# Fitting an Antibody to a Gadd45-Type Domain

## The target and its site

The target was a ribosomal protein eL8/eL30/eS12/Gadd45 domain-containing protein from Scleractinia, the stony corals. The binder was an antibody Fv, a heavy-chain and a light-chain variable domain. Every structure and every outcome below was computed by a predictive model, and none has been tested at the bench.

Target sequence: MTQETIENETDEFCRENMGDMVHRLKIRWALQEVLNQAQINGHLVCGVHDAANELAVDLDTIGLCVLVENPRADAGIQVHCRLIEAYCWECAIPVIKVNNSCKLSEMTKHHMMLREPLHCVLVKNLSSDVESVSTLLQFARHSPAPLLKIT

Starting design: VH: EVQLQQSGPGLVKPSQTLSLTCAISGDSISRAKYAWNWIRQSPSRGLEWLGRTYHRSGWKNDYAVSVKSRITINPDTSKNQFSLQLNSVTPEDTAVYYCARQPIWGYNAALGNDFDVWGQGTMVTVSS VL: QAVVTQPASVSGSPGQSITISCTGTSSGISRYNFVSWYQQHPGKAPKLIIYENSYRPSGISYRFSGSKSGNTASLTISGLQAEDEANYYCSSGGRTISFGGGTKVTVL

Here is the predicted structure of the unmutated complex.
């Protein structure tokens, strides 16, 4: 491999990584905005138990599900989250996975209410006329495993 | 592979009811992930969305304002089909009618306008 | 009920790039609504070529690209070929859907 070829591959790799990072930051900002507005308006359903119940009784108002993907989490939590994800998939509810339950609790202000980390949040009553909502829905639809790192 | 096959008469007299059927193969009409639409096309009006039916927490319909008083779209889950009925037709209803599948994404089916599978089209003429 | 406007025709030579605009004229394209694009050859059903402003369905050539800025969506066809000669329609809205009037693309 020539010096020029090595240098060009390095530049392209760096350029692609920076572009992906900027895109992910945009999605993270959109998520923060949506969660903040939903918290203010009383449109959050927090916790795996309450989320499962709300999916069963008020499905039509649920527009987004945020799940924590943590392979080191309790096995019971992981099973519940997988069941919620499967149900959302069958019902055409977008799912975004995040990697940090403590940060998710902070973003929803749920941290102030519970000692336990938050693993599932449903967002109700979304509007398609809000740019941050459209951004999140597009991300969830087009990412094969829509994991958003929020450190 | 999903396919949509249309059927119905191509000639309808004024004041009568236009009735068309769209048969679905390769997917189930009851899946929450899809909405089933009727769209028509004429030289004077171009492409015109008429309405859709879909299943989520029960059967739902959305109809275009321009035809809302005259249109009915019904699913038939046993036959895996959906129908269009348009009452009190006039020559202005002359068009090629298409059925089309729409992926649903979000808590309301109303988030999208992407029709990814179309029927073959049925020319319907409204004339005496 | 949204009203959207397209040019009636656009022409180009083989190998050139052309762009078709789709502009909201009232409550048409908002910055938050998704836009789709369709190609229609004579006697055929419309074919989805772009959805959600800029995504291509499987099987659609990379020569087709879409973008949206403010109240205007654009379809660009690069490397124009004879088979691109067709009518092109944009769509906007969600709960109620509007189509543009169509743009005839002519390959010179």
């Amino acid at each position: 491999m020539t010096q020029e070829t090595i240098e060009n591959e390095t530049d392209e790799f760096c350029r692609e990584n920076m572009g992906d990072m900027v895109h992910r930051l945009k999605i993270r900002w959109a998520l923060q905005e949506v969660l903040n507005q939903a918290q203010i308006n009383g449109h959050l359903v927090c916790g795996v138990h309450d989320a499962a119940n709300e999916l069963a009784v008020d499905l039509d108002t649920i527009g987004l599900c945020v799940l924590v993907e943590n392979p080191r989490a309790d096995a019971g939590i992981q099973v519940h989250c997988r069941l919620i994800e499967a149900y959302c998939w069958e019902c055409a509810i977008p799912v975004i996975k995040v990697n940090n339950s403590c940060k998710l609790s902070e973003m929803t202000k749920h941290h102030m209410m519970l000692r336990e980390p938050l693993h599932c949040v449903l967002v109700k009553n979304l509007s398609s006329d809000v740019e941050s909502v459209s951004t999140l829905l597009q991300f969830a639809r087009h990412s094969p495993a829509p994991l958003l790192k929020i450190t | 592979e999903v396919q949509l096959q249309q059927s119905g008469p191509g000639l309808v007299k004024p004041s009568q009811t236009l009735s068309l059927t769209c048969a679905i193969s390769g997917d189930s009409i009851s899946r929450a992930k899809y909405a089933w639409n009727w769209i028509r096309q004429s030289p004077s009006r171009g492409l015109e969305w008429l309405g859709r039916t879909y299943h989520r927490s029960g059967w739902k319909n959305d109809y275009a304002v321009s035809v809302k008083s005259r249109i009915t779209i019904n699913p038939d889950t046993s036959k895996n089909q959906f129908s269009l009925q348009l009452n009190s037709v006039t020559p202005e209803d002359t068009a090629v009618y298409y059925c089309a599948r729409q992926p649903i994404w979000g808590y309301n089916a109303a988030l999208g306008n992407d029709f990814d599978v179309w029927g073959q089209g049925t020319m319907v003429t409204v004339s005496s | 009920q949204a009203v959207v406007t397209q040019p009636a025709s656009v022409s180009g030579s083989p190998g050139q790039s052309i762009t078709i605009s789709c502009t909201g004229t009232s409550s048409g394209i908002s910055r938050y609504n998704f836009v789709s694009w369709y190609q229609q050859h004579p006697g055929k059903a419309p074919k989805l070529i772009i959805y959600e402003n800029s995504y291509r369905p499987s099987g659609i050539s990379y020569r087709f690209s879409g973008s949206k800025s403010g109240n205007t969506a654009s379809l660009t066809i690069s490397g124009l070929q004879a088979e691109d000669e067709a009518n092109y329609y944009c769509s906007s809205g969600g709960r109620t859907i509007s189509f543009g009037g169509g743009t005839k693309v002519t390959v010179l």

Residues are numbered sequentially along each chain as shown, not by an antibody numbering scheme.

The site was built from three stretches of the target. The first ran from Leu59 to Gly63 and carried an acidic residue, Asp60. The second ran from Trp89 to Pro94, mostly loop, with Cys91 and Ala92 near its middle. The third ran from Leu126 through a loop into a helix ending at Arg141 and His142. In the starting model the heavy chain covered the first two stretches and reached the third with its long third loop, while the light chain sat over the helix. Each trial below altered the running best, meaning the best design found up to that point.

## The third heavy-chain loop and the light-chain framework

Trial 1 combined heavy-chain Tyr107Phe with light-chain Tyr51Leu. Heavy-chain Tyr107, in the third loop, lay against target Ile62, Gly63 and Leu126, and its side chain hydrogen-bonded to the backbone of Leu126. Light-chain Tyr51, a framework residue, lay against target Arg141 and His142. The predicted verdict was a large loss, and the running best stayed as it was. Neither new side chain could be placed with confidence, so there were no new contacts to read. One plausible reason is that phenylalanine gave up a hydroxyl and leucine an aromatic ring, but the pair cannot be separated.

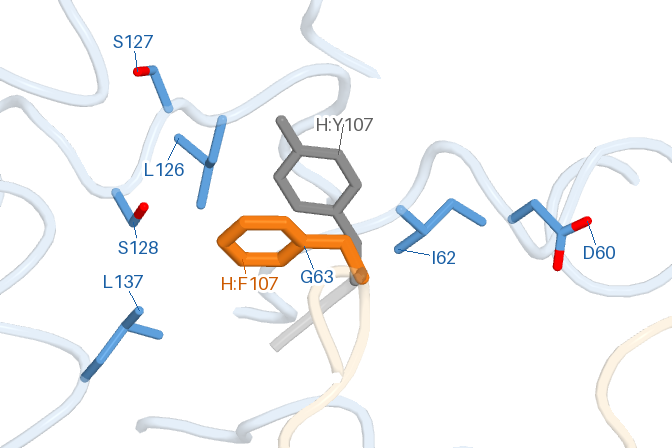
Heavy-chain Tyr107Phe near target Ile62, Gly63 and Leu126, with the old side chain in gray, the new one in orange and the target's residues in blue. Only one of the repeated predictions is pictured each time, with dashes for its possible hydrogen bonds; the description keeps to bonds found in a majority of the models.

Trial 2 combined heavy-chain Lys33Arg with heavy-chain Asp114Glu. Lys33, in the first loop, rested on target Trp89 and Glu90, and Asp114 formed a salt bridge with target Arg141. Grafted onto the running best, the two changes were predicted to improve its grip on the target, and both were carried forward. Arg33 now hydrogen-bonded through its side chain to the backbone of Trp89 while resting on that residue, and Glu114 kept the salt bridge. Arginine's broader, flat charged group probably suited Trp89 better than lysine's amine, though the share due to each change is unknown.

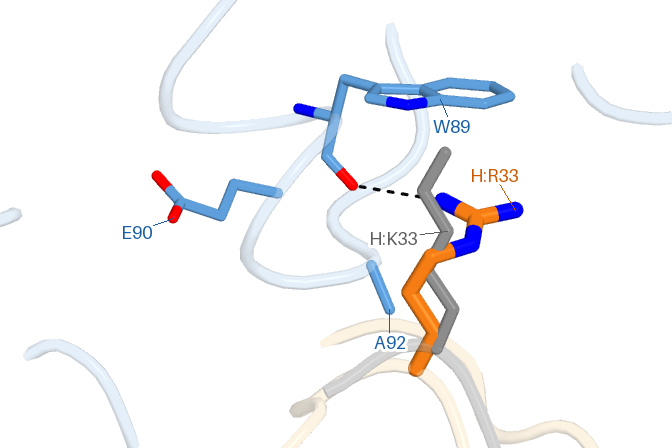
Heavy-chain Lys33Arg beside target Trp89 and Glu90.

## The second heavy-chain loop and the light-chain edge

Trial 3 combined heavy-chain Arg56Lys with light-chain Tyr51Ser. Arg56, in the second loop, hydrogen-bonded to the backbone of target Cys91 in the starting model, but in this running best it made only light contact with Leu59, Asp60, Ile62, Cys91 and Ile93. Tyr51 still covered Arg141 and His142. The variant was scored as strongly detrimental, and it was set aside. Lys56 kept most of the light contacts, whereas Ser51 held no lasting contact with the target. Serine is probably too small to replace the tyrosine ring.

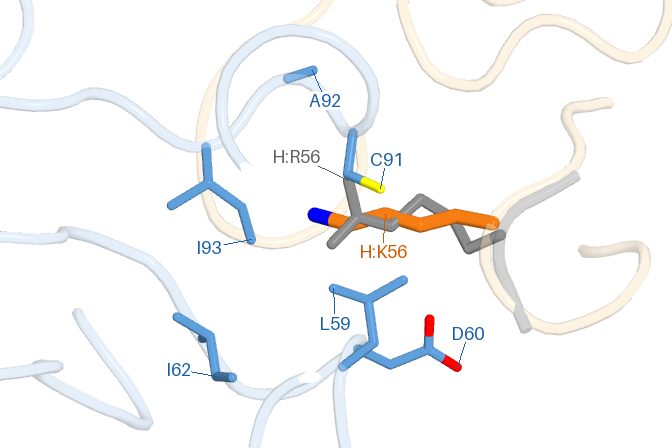
Heavy-chain Arg56Lys near target Leu59, Asp60, Cys91 and Ile93.

Trial 4 combined light-chain Ser30Asn with light-chain Tyr51Arg. Ser30, in the first loop, had no lasting contact with the target, and Tyr51 had the same two partners as before. Predicted verdict: a large loss, with the running best unchanged. The model gave no trustworthy placement for either new side chain. Arginine, like leucine and serine before it, lacked the aromatic ring, and it also put a positive charge near target Arg141, which may have been unfavorable.

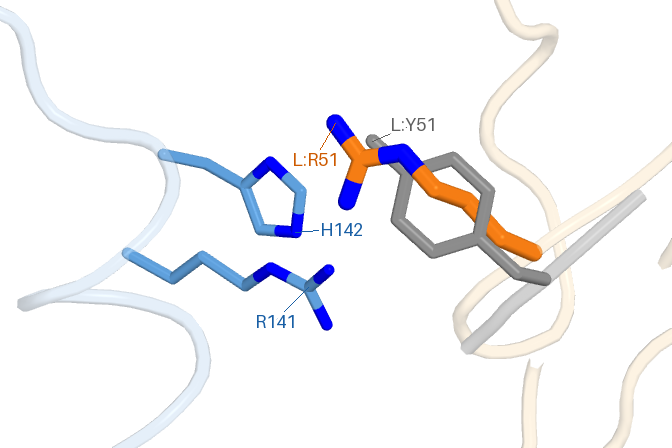
Light-chain Tyr51Arg, laid onto the earlier design's pose, near target Arg141 and His142.

Trial 5 combined heavy-chain Arg56Trp with light-chain Tyr55Trp. Arg56 lay lightly against the same five target residues as in trial 3, and Tyr55, in the second light-chain loop, rested on target Gln138 and His142. The pair was predicted to loosen the running best's grip on the target severely, and neither change was kept. Again the new side chains had no reliable position. Tryptophan's bulk may have been hard to fit at one site or both.

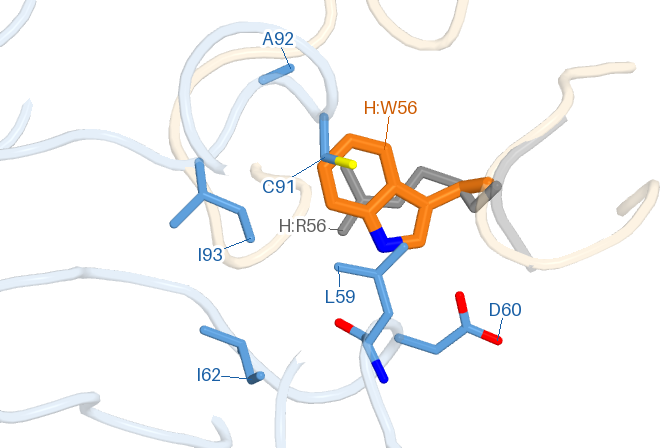
Heavy-chain Arg56Trp, laid onto the earlier design's pose, near target Leu59, Asp60, Ile62, Cys91 and Ile93.

## The first and third heavy-chain loops

Trial 6 combined heavy-chain Arg31Thr, in the first loop, with heavy-chain Gly112Leu, in the third. Neither original residue had a lasting contact with the target. The variant was scored as beneficial by prediction, and both changes joined the running best. Thr31 still made no lasting contact, but Leu112 now lay against target Arg141, and light-chain Glu52 gained a hydrogen bond to Gln138. The added leucine surface may have helped, although the trial did not isolate it.

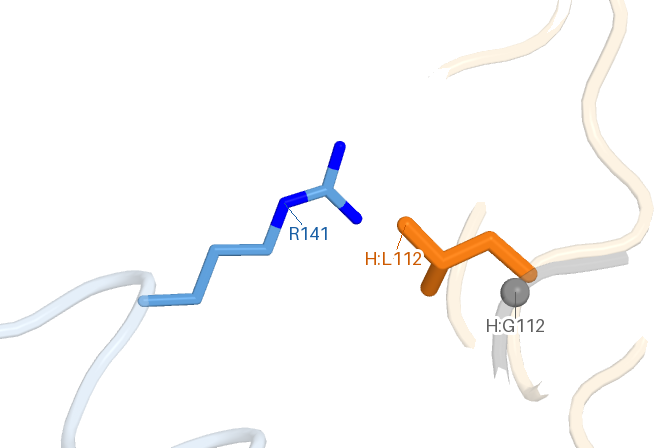
Heavy-chain Gly112Leu beside target Arg141.

Trial 7 combined heavy-chain Lys60Arg with heavy-chain Ile104His. Lys60, in the second loop, formed a salt bridge with target Asp60, and Ile104, in the third, rested on target Ala92. Predicted verdict: a large loss, so the running best stood. Arg60 preserved the salt bridge, but His104 made only slight contact with Ala92. Elsewhere, heavy-chain Trp105 lost its hydrogen bond to the backbone of Leu137, despite a few new contacts by other residues. Histidine, more polar than isoleucine, was probably a poorer match for Ala92.

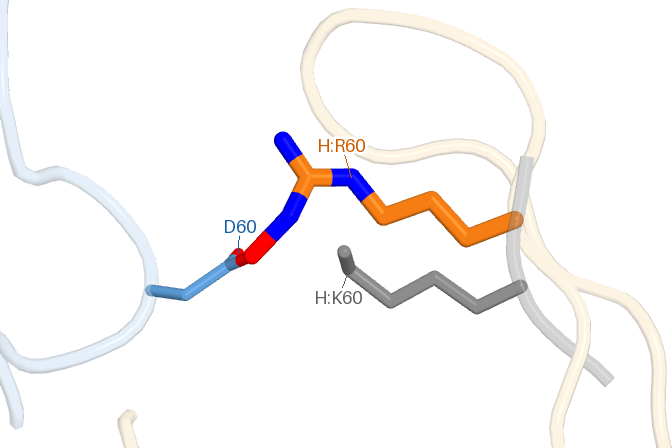
Heavy-chain Lys60Arg facing target Asp60.

Trial 8 combined heavy-chain Ala32Met with heavy-chain Tyr107Gly. Ala32, in the first loop, touched target Cys91. Tyr107 had shifted since the start and now lay against target Asp60 and Thr61. Grafting the pair onto the running best was predicted to improve its grip on the target, and both changes were carried forward. Met32 stayed on Cys91 with a longer hydrophobic side chain, and Gly107 formed a backbone-to-backbone hydrogen bond with Ala92. Removing the bulky ring may have let the loop's backbone come closer, though Met32 could equally have contributed.

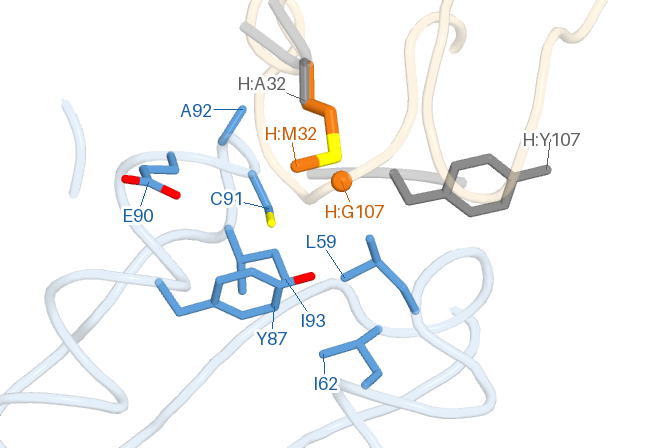
Heavy-chain Tyr107Gly and Ala32Met near target Cys91 and Ala92.

## The second loops of both chains

Trial 9 combined heavy-chain Arg56Tyr with light-chain Tyr55Met. In this running best the Arg56 side chain hydrogen-bonded to the backbone of target Cys91, and Tyr55 still rested on Gln138 and His142. The variant was scored as detrimental by prediction, and it was dropped. Tyr56 kept the hydrogen bond and settled on Leu59, Asp60 and Cys91, but Met55 touched only His142. The backbone hydrogen bond from heavy-chain Ser57 to Asp60 also disappeared. The lost contact with Gln138 is one possible cause.

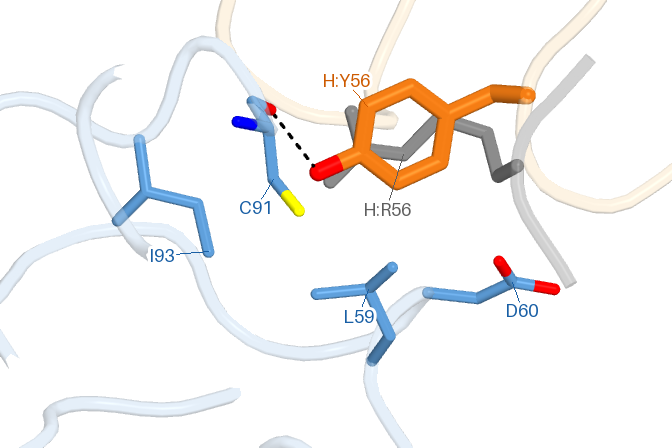
Heavy-chain Arg56Tyr near target Leu59, Asp60 and Cys91.

## The third heavy-chain loop and the first light-chain loop

Trial 10 combined heavy-chain Gly106Lys with light-chain Tyr32Phe. Gly106 shared a backbone-to-backbone hydrogen bond with target Ala92. Tyr32 lay against target Asp129, Val130 and Glu131, and its backbone hydrogen-bonded to Ser134. Predicted verdict: a loss, and the running best held. Lys106 kept its backbone bond and added contact with Leu137, yet Phe32 lost all lasting contact with the target. The contacts alone do not show which change was responsible.

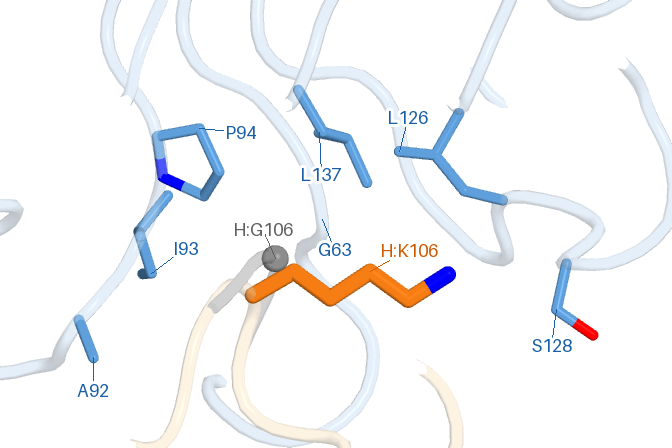
Heavy-chain Gly106Lys near target Ala92 and Leu137.

Trial 11 combined heavy-chain Leu112Ile with the same light-chain change, Tyr32Phe. Leu112 now touched target Arg141 only lightly, and Tyr32 had the contacts just described. The pair was predicted to leave the running best's grip on the target essentially unchanged, so it was not adopted. Ile112 lay against Arg141, and Phe32 kept every contact Tyr32 had made, including the backbone bond. The tyrosine hydroxyl was therefore probably dispensable, which shifts suspicion for trial 10 toward Lys106 without proving it.

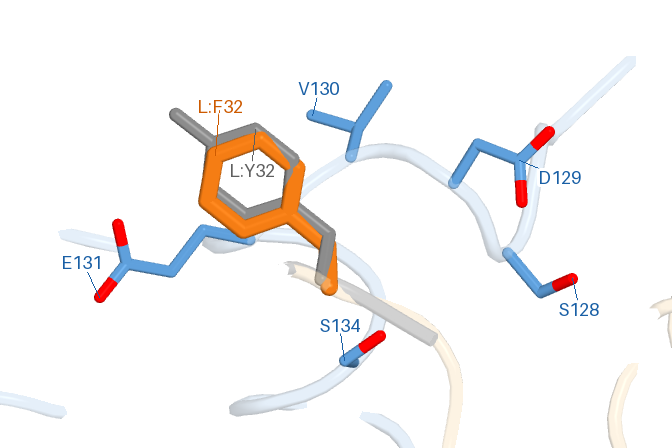
Light-chain Tyr32Phe near target Asp129, Val130, Glu131 and Ser134.

Trial 12 combined heavy-chain Trp105Glu with heavy-chain Gly106Gln. Trp105 spread over target Ala92, Pro94, Leu137, Ala140 and Arg141, and its side chain hydrogen-bonded to the backbone of Leu137. Gly106 held its backbone bond with Ala92. The variant was scored as strongly detrimental by prediction, and neither change was kept. Glu105 gained a salt bridge with Arg141, and Gln106 gained a hydrogen bond to the backbone of Asp60, but heavy-chain Ile104 and Gly107 both lost their contacts with Ala92. The new polar bonds probably did not repay the loss of tryptophan's large aromatic surface.

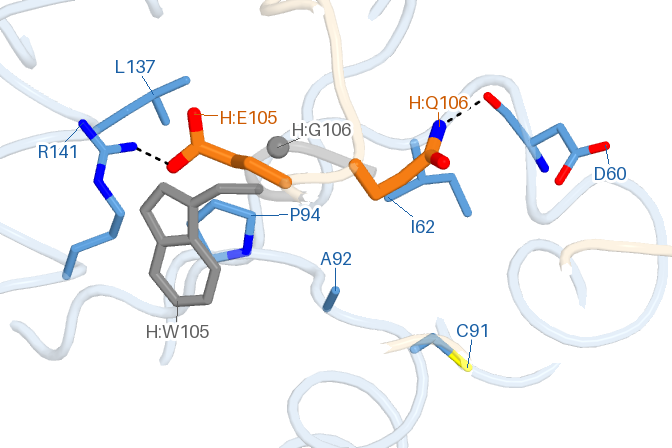
Heavy-chain Trp105Glu and Gly106Gln near target Asp60, Ala92, Leu137 and Arg141.

## The third heavy-chain loop and the second light-chain loop

Trial 13 combined heavy-chain Gly107Thr with light-chain Tyr55Leu. Gly107 contributed its backbone bond with target Ala92, and Tyr55 its contacts with Gln138 and His142. Predicted verdict: a large loss, leaving the running best in place. Thr107 moved onto Gly63 and lost the bond with Ala92, while Leu55 only grazed Gln138. Light-chain Tyr51 also lost its contact with His142. Threonine's branched side chain may have kept the loop from its former position, but Leu55 is an equally open explanation.

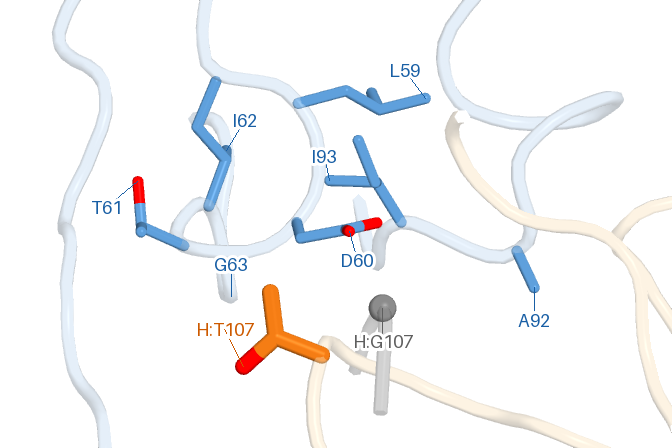
Heavy-chain Gly107Thr near target Gly63 and Ala92.

Trial 14 combined heavy-chain Ala110Pro with light-chain Tyr55Arg. Ala110 touched target Ser128 lightly, and Tyr55 was placed as before. The pair was predicted to loosen the running best's grip on the target, and it was rejected. Pro110 made no lasting contact. Arg55 hydrogen-bonded to His142 but no longer touched Gln138, and light-chain Tyr32 lost its backbone bond to Ser134. The new hydrogen bond probably did not make up for the missing aromatic ring.

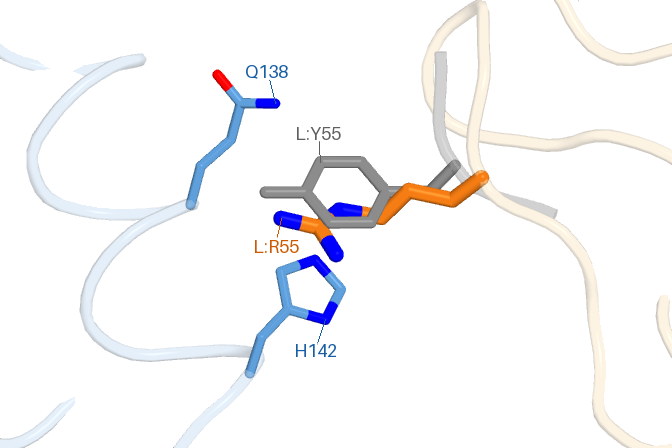
Light-chain Tyr55Arg near target Gln138 and His142.

## The second and third heavy-chain loops

Trial 15 combined heavy-chain Ser57Leu with heavy-chain Leu111Val. Ser57 hydrogen-bonded to target Asp60 through both backbone and side chain, and Leu111 rested on Ser128 and Leu137. The variant was scored as inconsequential by prediction, and the running best was retained. Leu57 gave up both bonds and lay against Leu59 instead, while Val111 kept only Leu137. The new hydrophobic contact may have offset the lost hydrogen bonds.

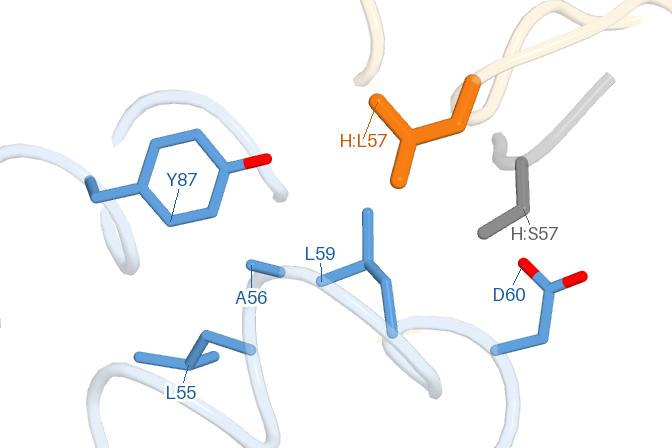
Heavy-chain Ser57Leu near target Leu59 and Asp60.

## The complete complex

The overall best was the design that emerged from trial 8. It differed from the start by heavy-chain Arg31Thr/Ala32Met/Lys33Arg/Tyr107Gly/Gly112Leu/Asp114Glu, with the light chain untouched, and was predicted to be far better than the starting design.

Final design: VH: EVQLQQSGPGLVKPSQTLSLTCAISGDSISTMRYAWNWIRQSPSRGLEWLGRTYHRSGWKNDYAVSVKSRITINPDTSKNQFSLQLNSVTPEDTAVYYCARQPIWGGNAALLNEFDVWGQGTMVTVSS VL: QAVVTQPASVSGSPGQSITISCTGTSSGISRYNFVSWYQQHPGKAPKLIIYENSYRPSGISYRFSGSKSGNTASLTISGLQAEDEANYYCSSGGRTISFGGGTKVTVL

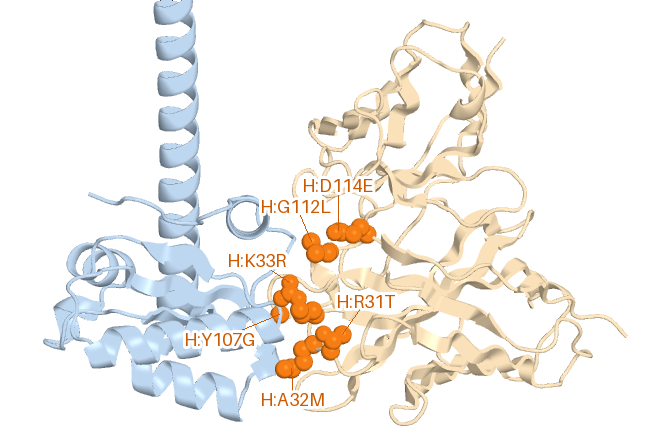
The whole final complex, with the target in pale blue, the binder in pale orange and the side chains that differ from the start as orange spheres.

## What this target wants from a binder

The predictions favored aromatic side chains over the target's helix. At light-chain position 51, facing Arg141 and His142, tyrosine outlasted leucine, serine and arginine. At light-chain position 55, facing Gln138 and His142, it outlasted tryptophan, methionine, leucine and arginine, so a ring alone may not suffice. Heavy-chain Trp105 is best kept as a broad aromatic bridge from Ala92 to Arg141, since its one replacement, glutamate, fell in a large loss.

Around Ala92, the predictions favored a compact heavy-chain loop. Glycine at 106 and 107 let the backbone bond to the target, and the variants with larger residues there in place of glycine all lost. Isoleucine at 104 suited Ala92 better than histidine appeared to. In the first heavy-chain loop, methionine at 32 over Cys91 and arginine at 33 over Trp89 both belonged to improved designs.

Charge should be matched: a basic residue at heavy-chain 60 for Asp60, and an acidic one at heavy-chain 114 for Arg141. Arginine at heavy-chain 56 is the safer choice, because lysine, tryptophan and tyrosine all came in losing pairs, though always beside a change to a light-chain tyrosine.

Some positions looked forgiving: light-chain 32 accepted phenylalanine, and heavy-chain 57, 111 and 112 accepted other hydrophobic residues, at no clear predicted cost. What to avoid is trading aromatic surface for a single new polar bond, or crowding the glycines near Ala92. Because every trial paired two changes, these lessons are best taken as strong hints about positions, not as proof for any one residue.